The target is the DNA mismatch repair protein MutT from Bacilli.

Target sequence: MVVIVKGLIIYNGEILLLKRSSHNKFGGGEWELAGGKLKNGEELEESLIREIEEETGLKVIPEKILYATTINDDPDRQLIFLHYLCSTDNDEVTLSNEHTDFYWANQEDAKKLLRQNILQDFEKYHIFKKGYIN

Starting binder sequence: PPPPTVTAQEFANVVAILAQIAAKEEEEDREKGKGDSPEEKEERRLARIRRFFQALRRALRRILRRKAQ

Modelled complex:
Amino acid sequence: MVVIVKGLIIYNGEILLLKRSSHNKFGGGEWELAGGKLKNGEELEESLIREIEEETGLKVIPEKILYATTINDDPDRQLIFLHYLCSTDNDEVTLSNEHTDFYWANQEDAKKLLRQNILQDFEKYHIFKKGYIN
Amino acid sequence: PPPPTVTAQEFANVVAILAQIAAKEEEEDREKGKGDSPEEKEERRLARIRRFFQALRRALRRILRRKAQ
């Protein structure tokens, strides 16, 4: 079982999307949320803050957990995703080599860019109706 | 200080992202537009073009705002 923490990072009504690097064959070229694996010995929000800073250079404040999902593509390993609402005081992104692009998206852009499974979760949990994203 | 400018690489990167959005919109319009008249199809196409340039303007403004800080 692997726990993954993800951030819905909001700045001025826009959400940060990251495009995975093509050298990462699994999921390369697709748009996703910032975040990563829970590190042994870290609290959930501690891991989230560290992963987001490593991936984007942003310092964020996790505000609250929004929803959790599972991916069971591997019968020997279940993935659990925990999604946090995050705020930041600036929009200056410096990417790591894991991502090739970033985009601050309004609702319409996010609906066109996000990987389909993430978009389906946003619709299921009514993320677009909560007013975080213009 | 000199006014900030958008580099050719920054412009190309934004356009590539917006092209991905536009391609998705075109695919969705094609699926929804079965049975549309030629005029309705053209209206959808013009709306996609308008949205592309509106998004381009937003993205370029963000780049320039960031550089001005």
């Amino acid at each position: 079982m692997v726990v993954i923490v993800k951030g819905l990072i909001i700045y001025n009504g826009e959400i940060l999307l990251l495009k995975r690097s093509s050298h990462n064959k699994f999921g390369g070229g697709e748009w996703e949320l910032a975040g990563g694996k829970l590190k042994n010995g870290e609290e959930l929000e501690e891991s989230l803050i560290r992963e987001i800073e490593e991936e984007t250079g942003l310092k964020v404040i996790p505000e609250k957990i929004l929803y959790a999902t599972t991916i069971n593509d591997d019968p020997d390993r279940q993935l659990i995703f925990l999604h946090y609402l995050c705020s930041t005081d600036n929009d200056e992104v410096t990417l790591s080599n894991e991502h090739t692009d970033f985009y601050w998206a309004n609702q319409e852009d996010a609906k066109k860019l996000l990987r389909q499974n993430i978009l389906q979760d946003f619709e299921k949990y009514h993320i677009f109706k909560k007013g975080y994203i213009n | 200080p000199p006014p900030p400018t958008v580099t050719a690489q920054e412009f190309a990167n934004v356009v590539a992202i917006l092209a991905q959005i536009a391609a998705k919109e075109e695919e969705e319009d094609r699926e929804k537009g079965k049975g549309d008249s030629p005029e309705e199809k053209e209206e959808r196409r013009l709306a996609r073009i308008r949205r592309f340039f509106q998004a381009l303007r937003r993205a370029l403004r963000r780049i320039l705002r960031r550089k001005a800080q």

Every structure and outcome here is a computational prediction, and none was measured in an assay.

## Variant 1: position 58

We begin on the binder's second helix, with R to I at position 58. The arginine had formed a salt bridge with the target's D109. This variant scored below the starting design, which remained the baseline. It could not be placed reliably on the target, but a likely cost was the charge, since isoleucine cannot pair with a carboxylate.

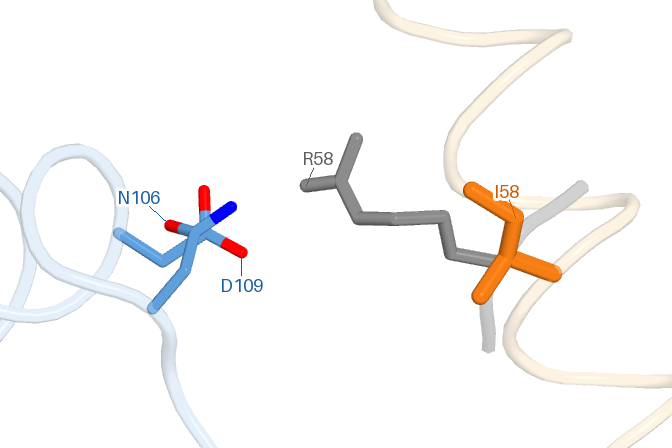
R to I at position 58, with the old side chain in gray, the new one in orange, and target residues N106 and D109 in blue. Dashes in these pictures mark polar contacts in a single prediction; the text goes by what most predictions agree on, which may be fewer bonds.

## Variant 2: position 66

Near the end of that helix came R to N at position 66, where arginine had rested against the target's E92. The result was expected to be a stronger binder and became the baseline. N66 made a hydrogen bond to the target's D91, suggesting that a short amide suited this loop better than a long, charged side chain.

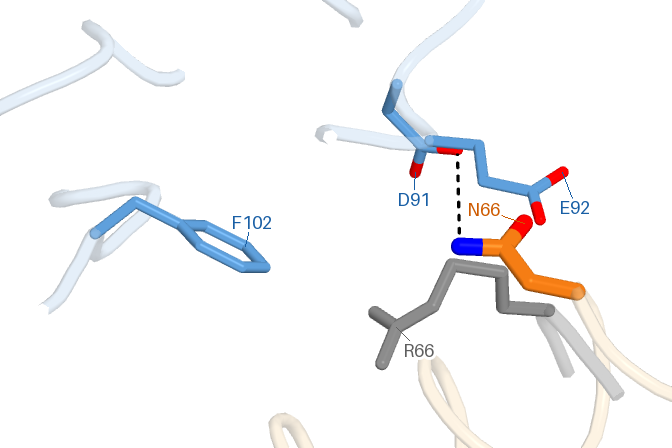
R to N at position 66, beside target residues D91, E92 and F102.

## Variant 3: position 62

One turn back, the same exchange gave R to N at position 62. In the new baseline, this arginine made salt bridges to the target's E14 and D91 and lay against its W104. The variant scored far below the baseline and was dropped. Its binding arrangement was uncertain; asparagine probably lacked both the reach and the charge to link those acids.

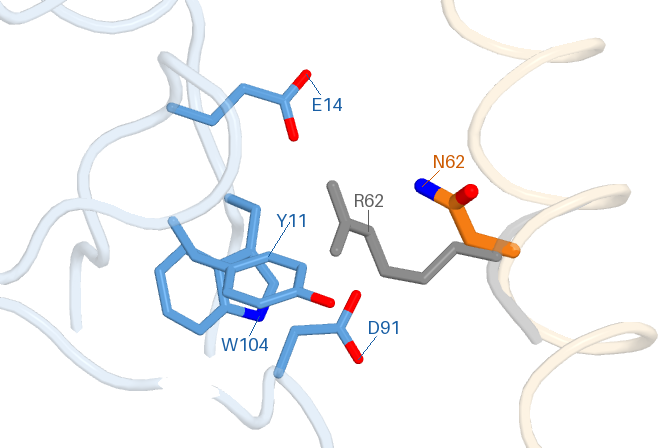
R to N at position 62, laid onto the baseline's pose, with target residues Y11, E14, D91 and W104.

## Variant 4: position 55

Still on the second helix, A to R at position 55 replaced a small residue that only grazed the target's Y103. This design scored far above the baseline and took its place, carrying R55 forward with N66.

The arginine formed salt bridges with E108 and D109 on a target helix and also leaned against D109. Elsewhere, the binder's I17 gained contact with the target's D101, and its N66 with the target's E92. Most likely, a long, positive side chain reached an acidic patch that alanine had left unused.

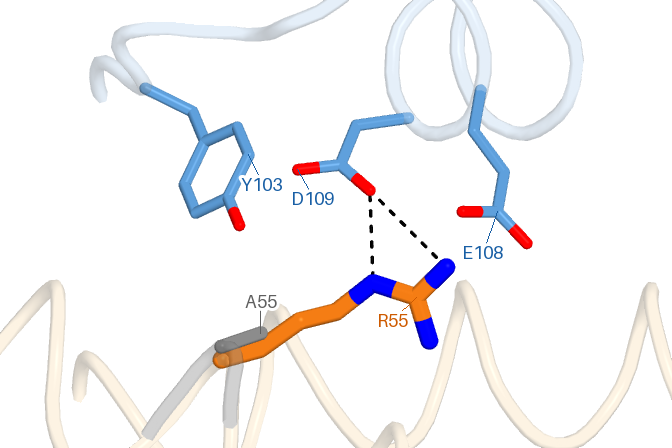
A to R at position 55, with target residues Y103, E108 and D109.

## Variant 5: position 55

Next, R to V at position 55 exchanged the arginine paired with the target's E108 and D109 for a short, branched residue. It was expected to be a much weaker binder, so R55 stayed. No dependable pose emerged, though valine, like alanine, presumably had nothing to offer those acids.

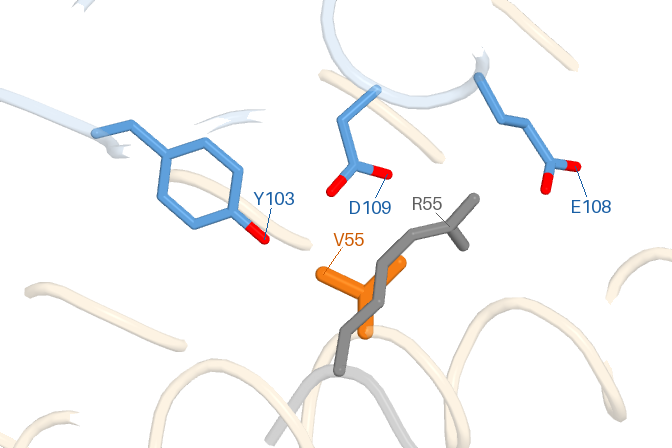
R to V at position 55, near target residues Y103, E108 and D109.

## Variant 6: position 62

With R to F at position 62, an aromatic ring replaced the arginine that met the target's E14, D91 and W104. The variant scored below the baseline and was set aside.

F62 nestled against the target's D91, F102 and W104. The binder's R58 gained a hydrogen bond to the backbone of target W104, while its N66 lost the one to target D91. Aromatic packing may have partly repaid the missing salt bridges, which would explain a milder loss than with asparagine.

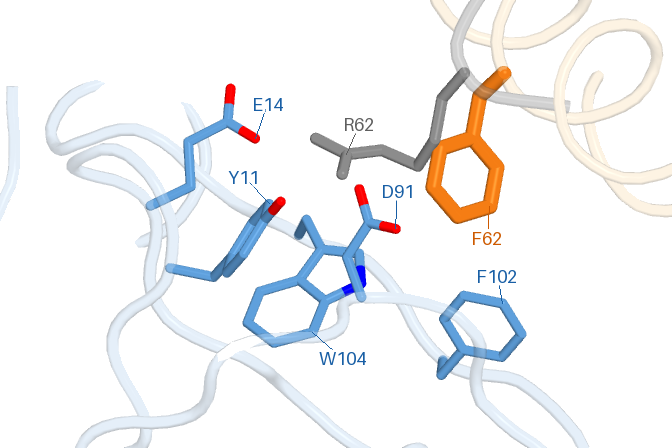
R to F at position 62, among target residues Y11, E14, D91, F102 and W104.

## Variant 7: position 55

R to N at position 55 put a neutral amide where arginine had engaged the target's E108 and D109. The prediction was for a weaker binder, and the baseline held. N55 did form a hydrogen bond to target D109. That polar contact perhaps softened the loss relative to valine, without matching a full positive charge.

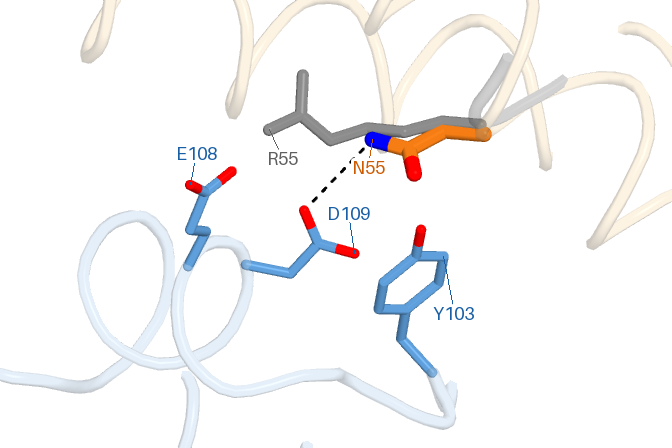
R to N at position 55, facing target residues Y103, E108 and D109.

## Variant 8: position 58

Then came R to M at position 58. By now this arginine had salt bridges to the target's E14 and D109, plus a hydrogen bond to its Y103. Methionine scored far below the baseline and was not kept. It found no lasting contact, and the bond from binder N66 to target D91 disappeared. Length and flexibility were apparently insufficient without the charged tip.

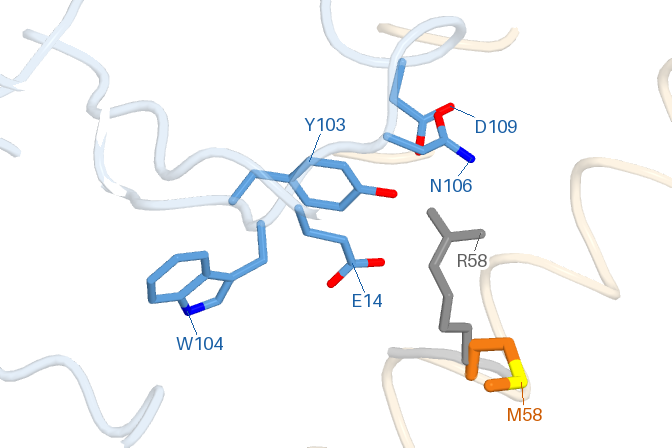
R to M at position 58, with target residues E14, Y103, W104, N106 and D109.

## Variant 9: position 18

Over on the binder's first helix, L to F at position 18 enlarged a residue that sat against the target's Y103. This was expected to be a much weaker binder, and leucine stayed.

F18 still touched target Y103, but binder I21 no longer did. The binder's I17 traded target D101 for L113, and its N66 lost the bond to target D91. The bulkier ring may have nudged its neighbours out of register.

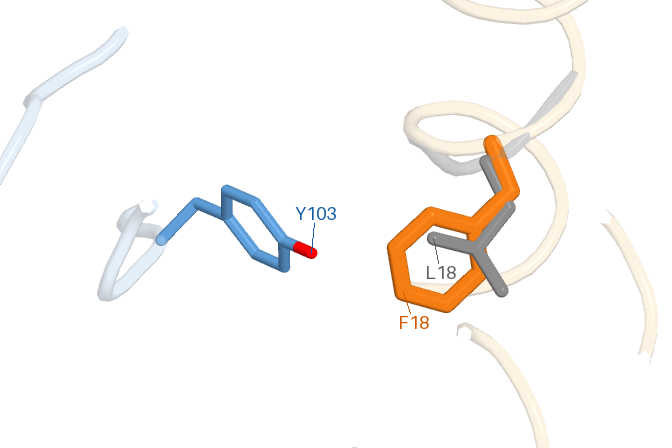
L to F at position 18, beside target residue Y103.

## Variant 10: position 18

At the same contact with target Y103, the next mutation was L to P at position 18. It scored far below the baseline and was discarded. Proline scarcely reached the tyrosine, and binder Q20 lost both its hydrogen bond to target W31 and its contact with target L113. Lacking a backbone amide hydrogen, proline probably distorted this stretch of helix.

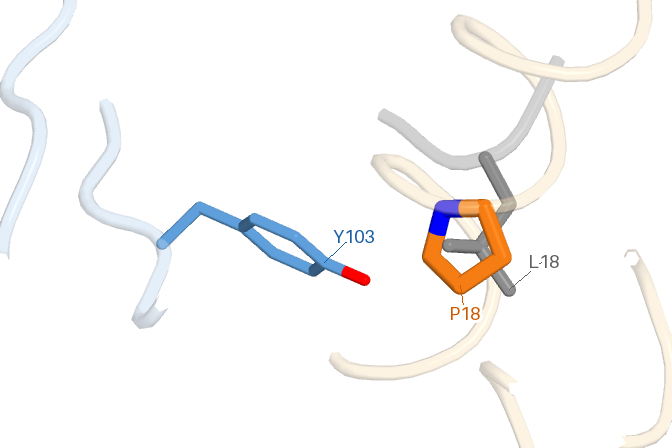
L to P at position 18, next to target residue Y103.

## Variant 11: position 17

Next door, I to L at position 17 altered a side chain lodged against the target's W31, D101 and Y103. A much weaker binder was predicted, leaving the baseline in place. The variant's position on the target was unresolved. Because leucine has the same size as isoleucine but branches farther from the backbone, shape seems the likely issue.

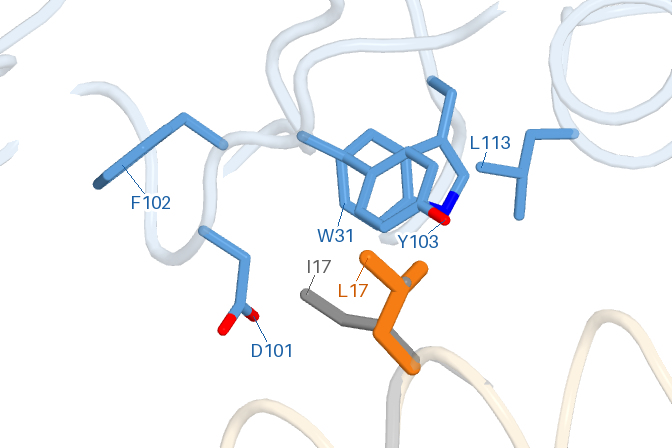
I to L at position 17, overlaid on the baseline's pose, with target residues W31, D101, F102, Y103 and L113.

## Variant 12: position 21

A turn along the first helix, I to L at position 21 changed a residue surrounded by the target's Y103, D109, K112 and L113. This variant scored far below the baseline and went no further. Leucine kept all those partners, and only the packing of binder E28 against target K112 was lost. The contacts did little to explain so large a drop.

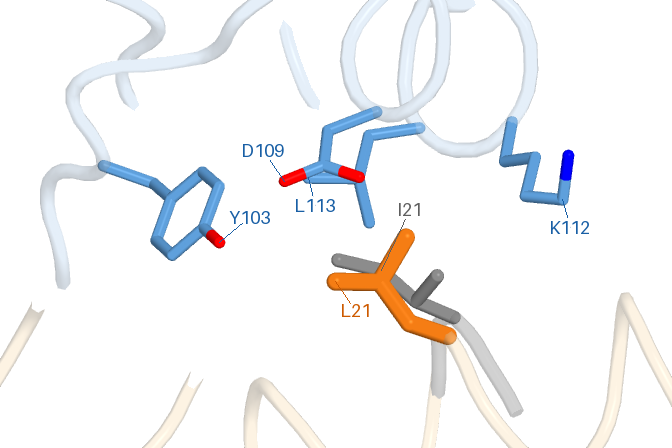
I to L at position 21, among target residues Y103, D109, K112 and L113.

## Variant 13: position 21

I to V at position 21 kept the branching but trimmed a carbon from the side chain touching target Y103, D109, K112 and L113. It too was expected to be a much weaker binder, so isoleucine remained.

Valine reached only the target's K112 and L113. Meanwhile, binder I17 picked up target L113, and binder N66 lost its bond to target D91. Taken with the leucine result, this suggested a site sensitive to both size and shape.

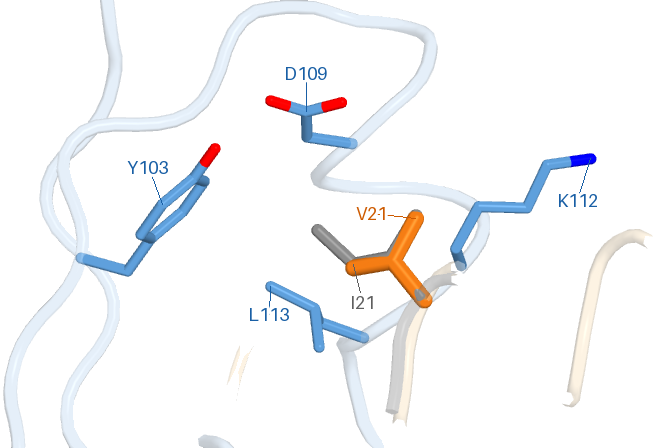
I to V at position 21, with target residues Y103, D109, K112 and L113.

## Variant 14: position 25

Farther along that helix was E to H at position 25. The glutamate lay against the target's K112, but also near the like charge of its E108. Histidine scored far below the baseline and was not adopted. With no trustworthy pose, the reason was unclear; a negative charge near the lysine may have been worth more than any relief from repulsion.

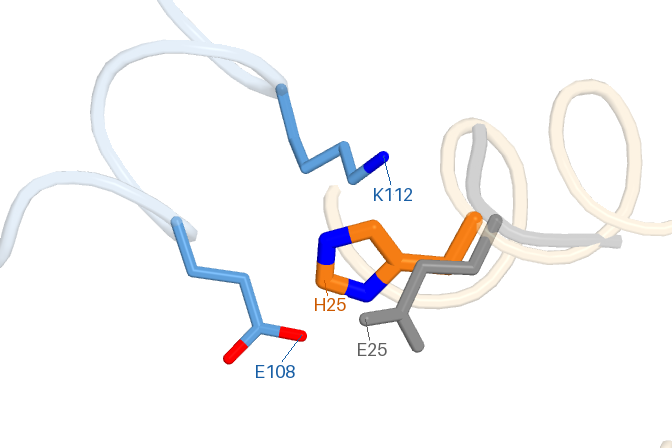
E to H at position 25, laid onto the baseline's pose, with target residues E108 and K112.

## Variant 15: position 62

Back on the second helix, R to V at position 62 replaced the arginine spanning the target's E14, D91 and W104. The design was expected to be a much weaker binder, and R62 was retained. Its placement was uncertain, but valine presumably supplied neither arginine's charge nor phenylalanine's broad packing surface.

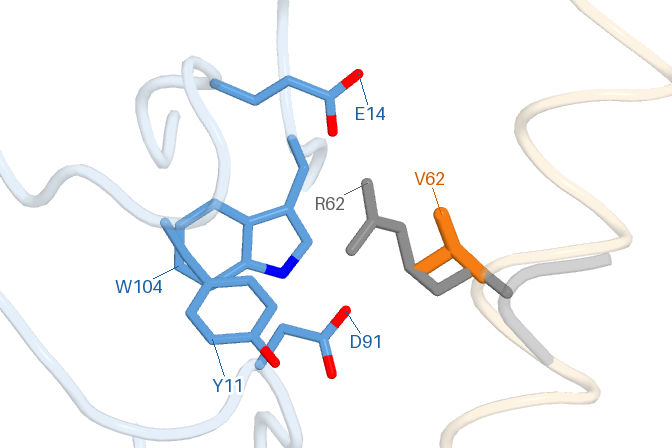
R to V at position 62, near target residues Y11, E14, D91 and W104.

## Variant 16: position 58

R to F at position 58 set a ring where arginine had bonded to the target's E14, D109 and Y103. It scored far below the baseline, which stood. Like methionine, phenylalanine made no consistent contact, and binder N66 lost its bond to target D91. Every hydrophobic replacement tried here had lost ground, pointing to a need for arginine's charge and hydrogen bonding.

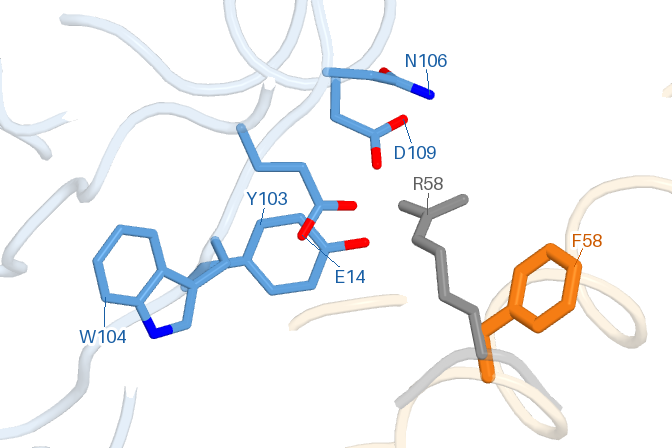
R to F at position 58, with target residues E14, Y103, W104, N106 and D109.

## Variant 17: position 17

On the first helix again, I to M at position 17 put a flexible chain where isoleucine had met the target's W31, D101 and Y103. This was expected to be a much weaker binder and was left behind. No convincing pose was found. As with leucine, hydrophobic character alone apparently could not reproduce isoleucine's fit.

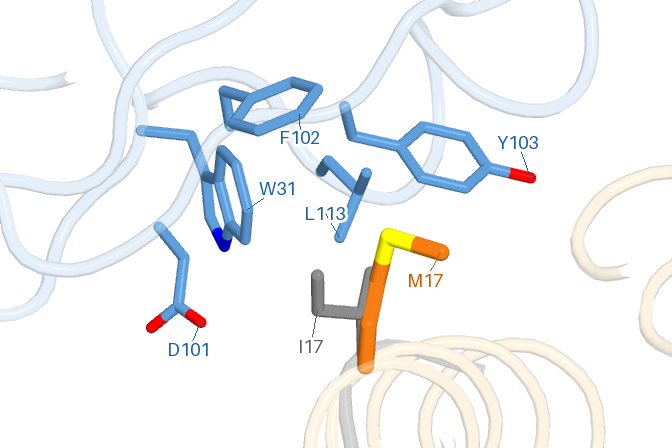
I to M at position 17, overlaid on the baseline's pose, with target residues W31, D101, F102, Y103 and L113.

## Variant 18: position 24

K to E at position 24 reversed the charge of a first-helix residue lying alongside the target's K112. The variant scored far below the baseline, so lysine stayed. E24 still touched target K112 but formed no salt bridge with it, and the contacts left the loss unexplained. One possibility was repulsion from the binder's own nearby glutamates.

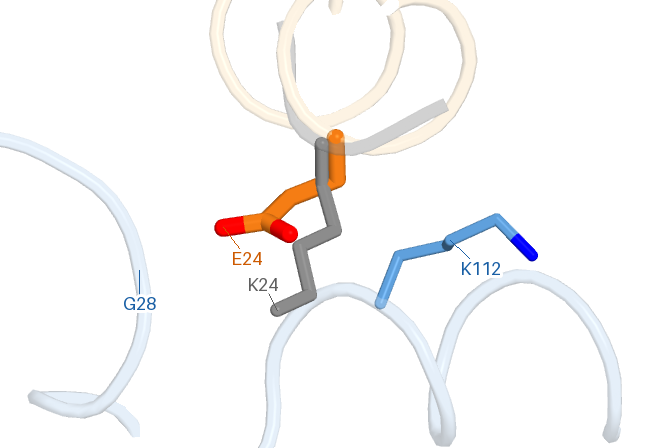
K to E at position 24, with target residues G28 and K112.

## Variant 19: position 24

K to D at position 24 put a shorter acid in place of the lysine that touched target K112. Again a much weaker binder was expected, and the baseline was unchanged. The complex could not be modelled with confidence. Since both acids fared poorly, negative charge seemed unwelcome here, and aspartate's low helix propensity may have added to the cost.

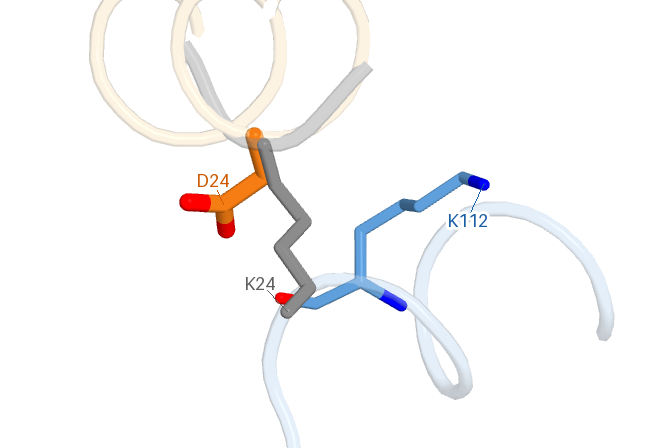
K to D at position 24, laid onto the baseline's pose, beside target residue K112.

## The overall picture

The best design was variant 4, combining R to N at position 66 with A to R at position 55. It was expected to be a much stronger binder than the starting design, and its interface was predicted with confidence.

Final binder sequence: PPPPTVTAQEFANVVAILAQIAAKEEEEDREKGKGDSPEEKEERRLARIRRFFQRLRRALRRILRNKAQ

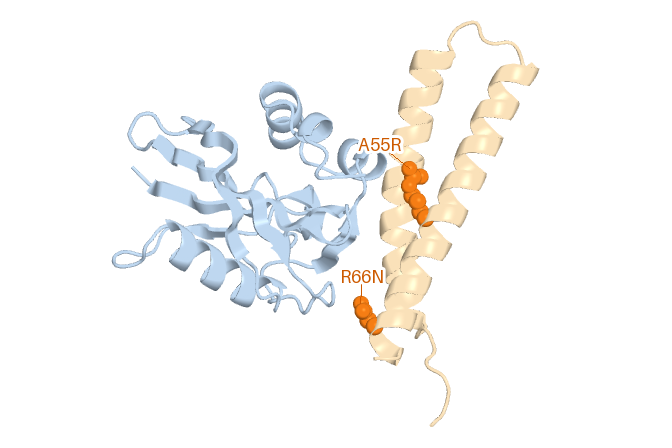
The whole final complex, with the target in pale blue, the binder in pale orange, and the changed side chains R55 and N66 as orange spheres.

So what did this target want? On the binder's first helix, the predictions favored closely fitted hydrophobic residues: I17, L18 and I21, covering the target surface around W31, Y103 and L113. Beside them, binder Q20 hydrogen-bonded to target W31, while binder K24, E25 and E28 gathered around target K112.

On the second helix, they favored long, positive side chains facing the target's acids: R55 toward E108 and D109, R58 toward E14 and D109, and R62 toward E14 and D91. The binder's R51 and R65 added salt bridges, though neither was varied. At position 66, a short amide bonding to target D91 was preferred to arginine.

The predictions argued against neutral residues at binder positions 55, 58 and 62, acids at 24, histidine at 25, and phenylalanine or proline at 18. At 17 and 21, they favored keeping isoleucine over even its close chemical relatives.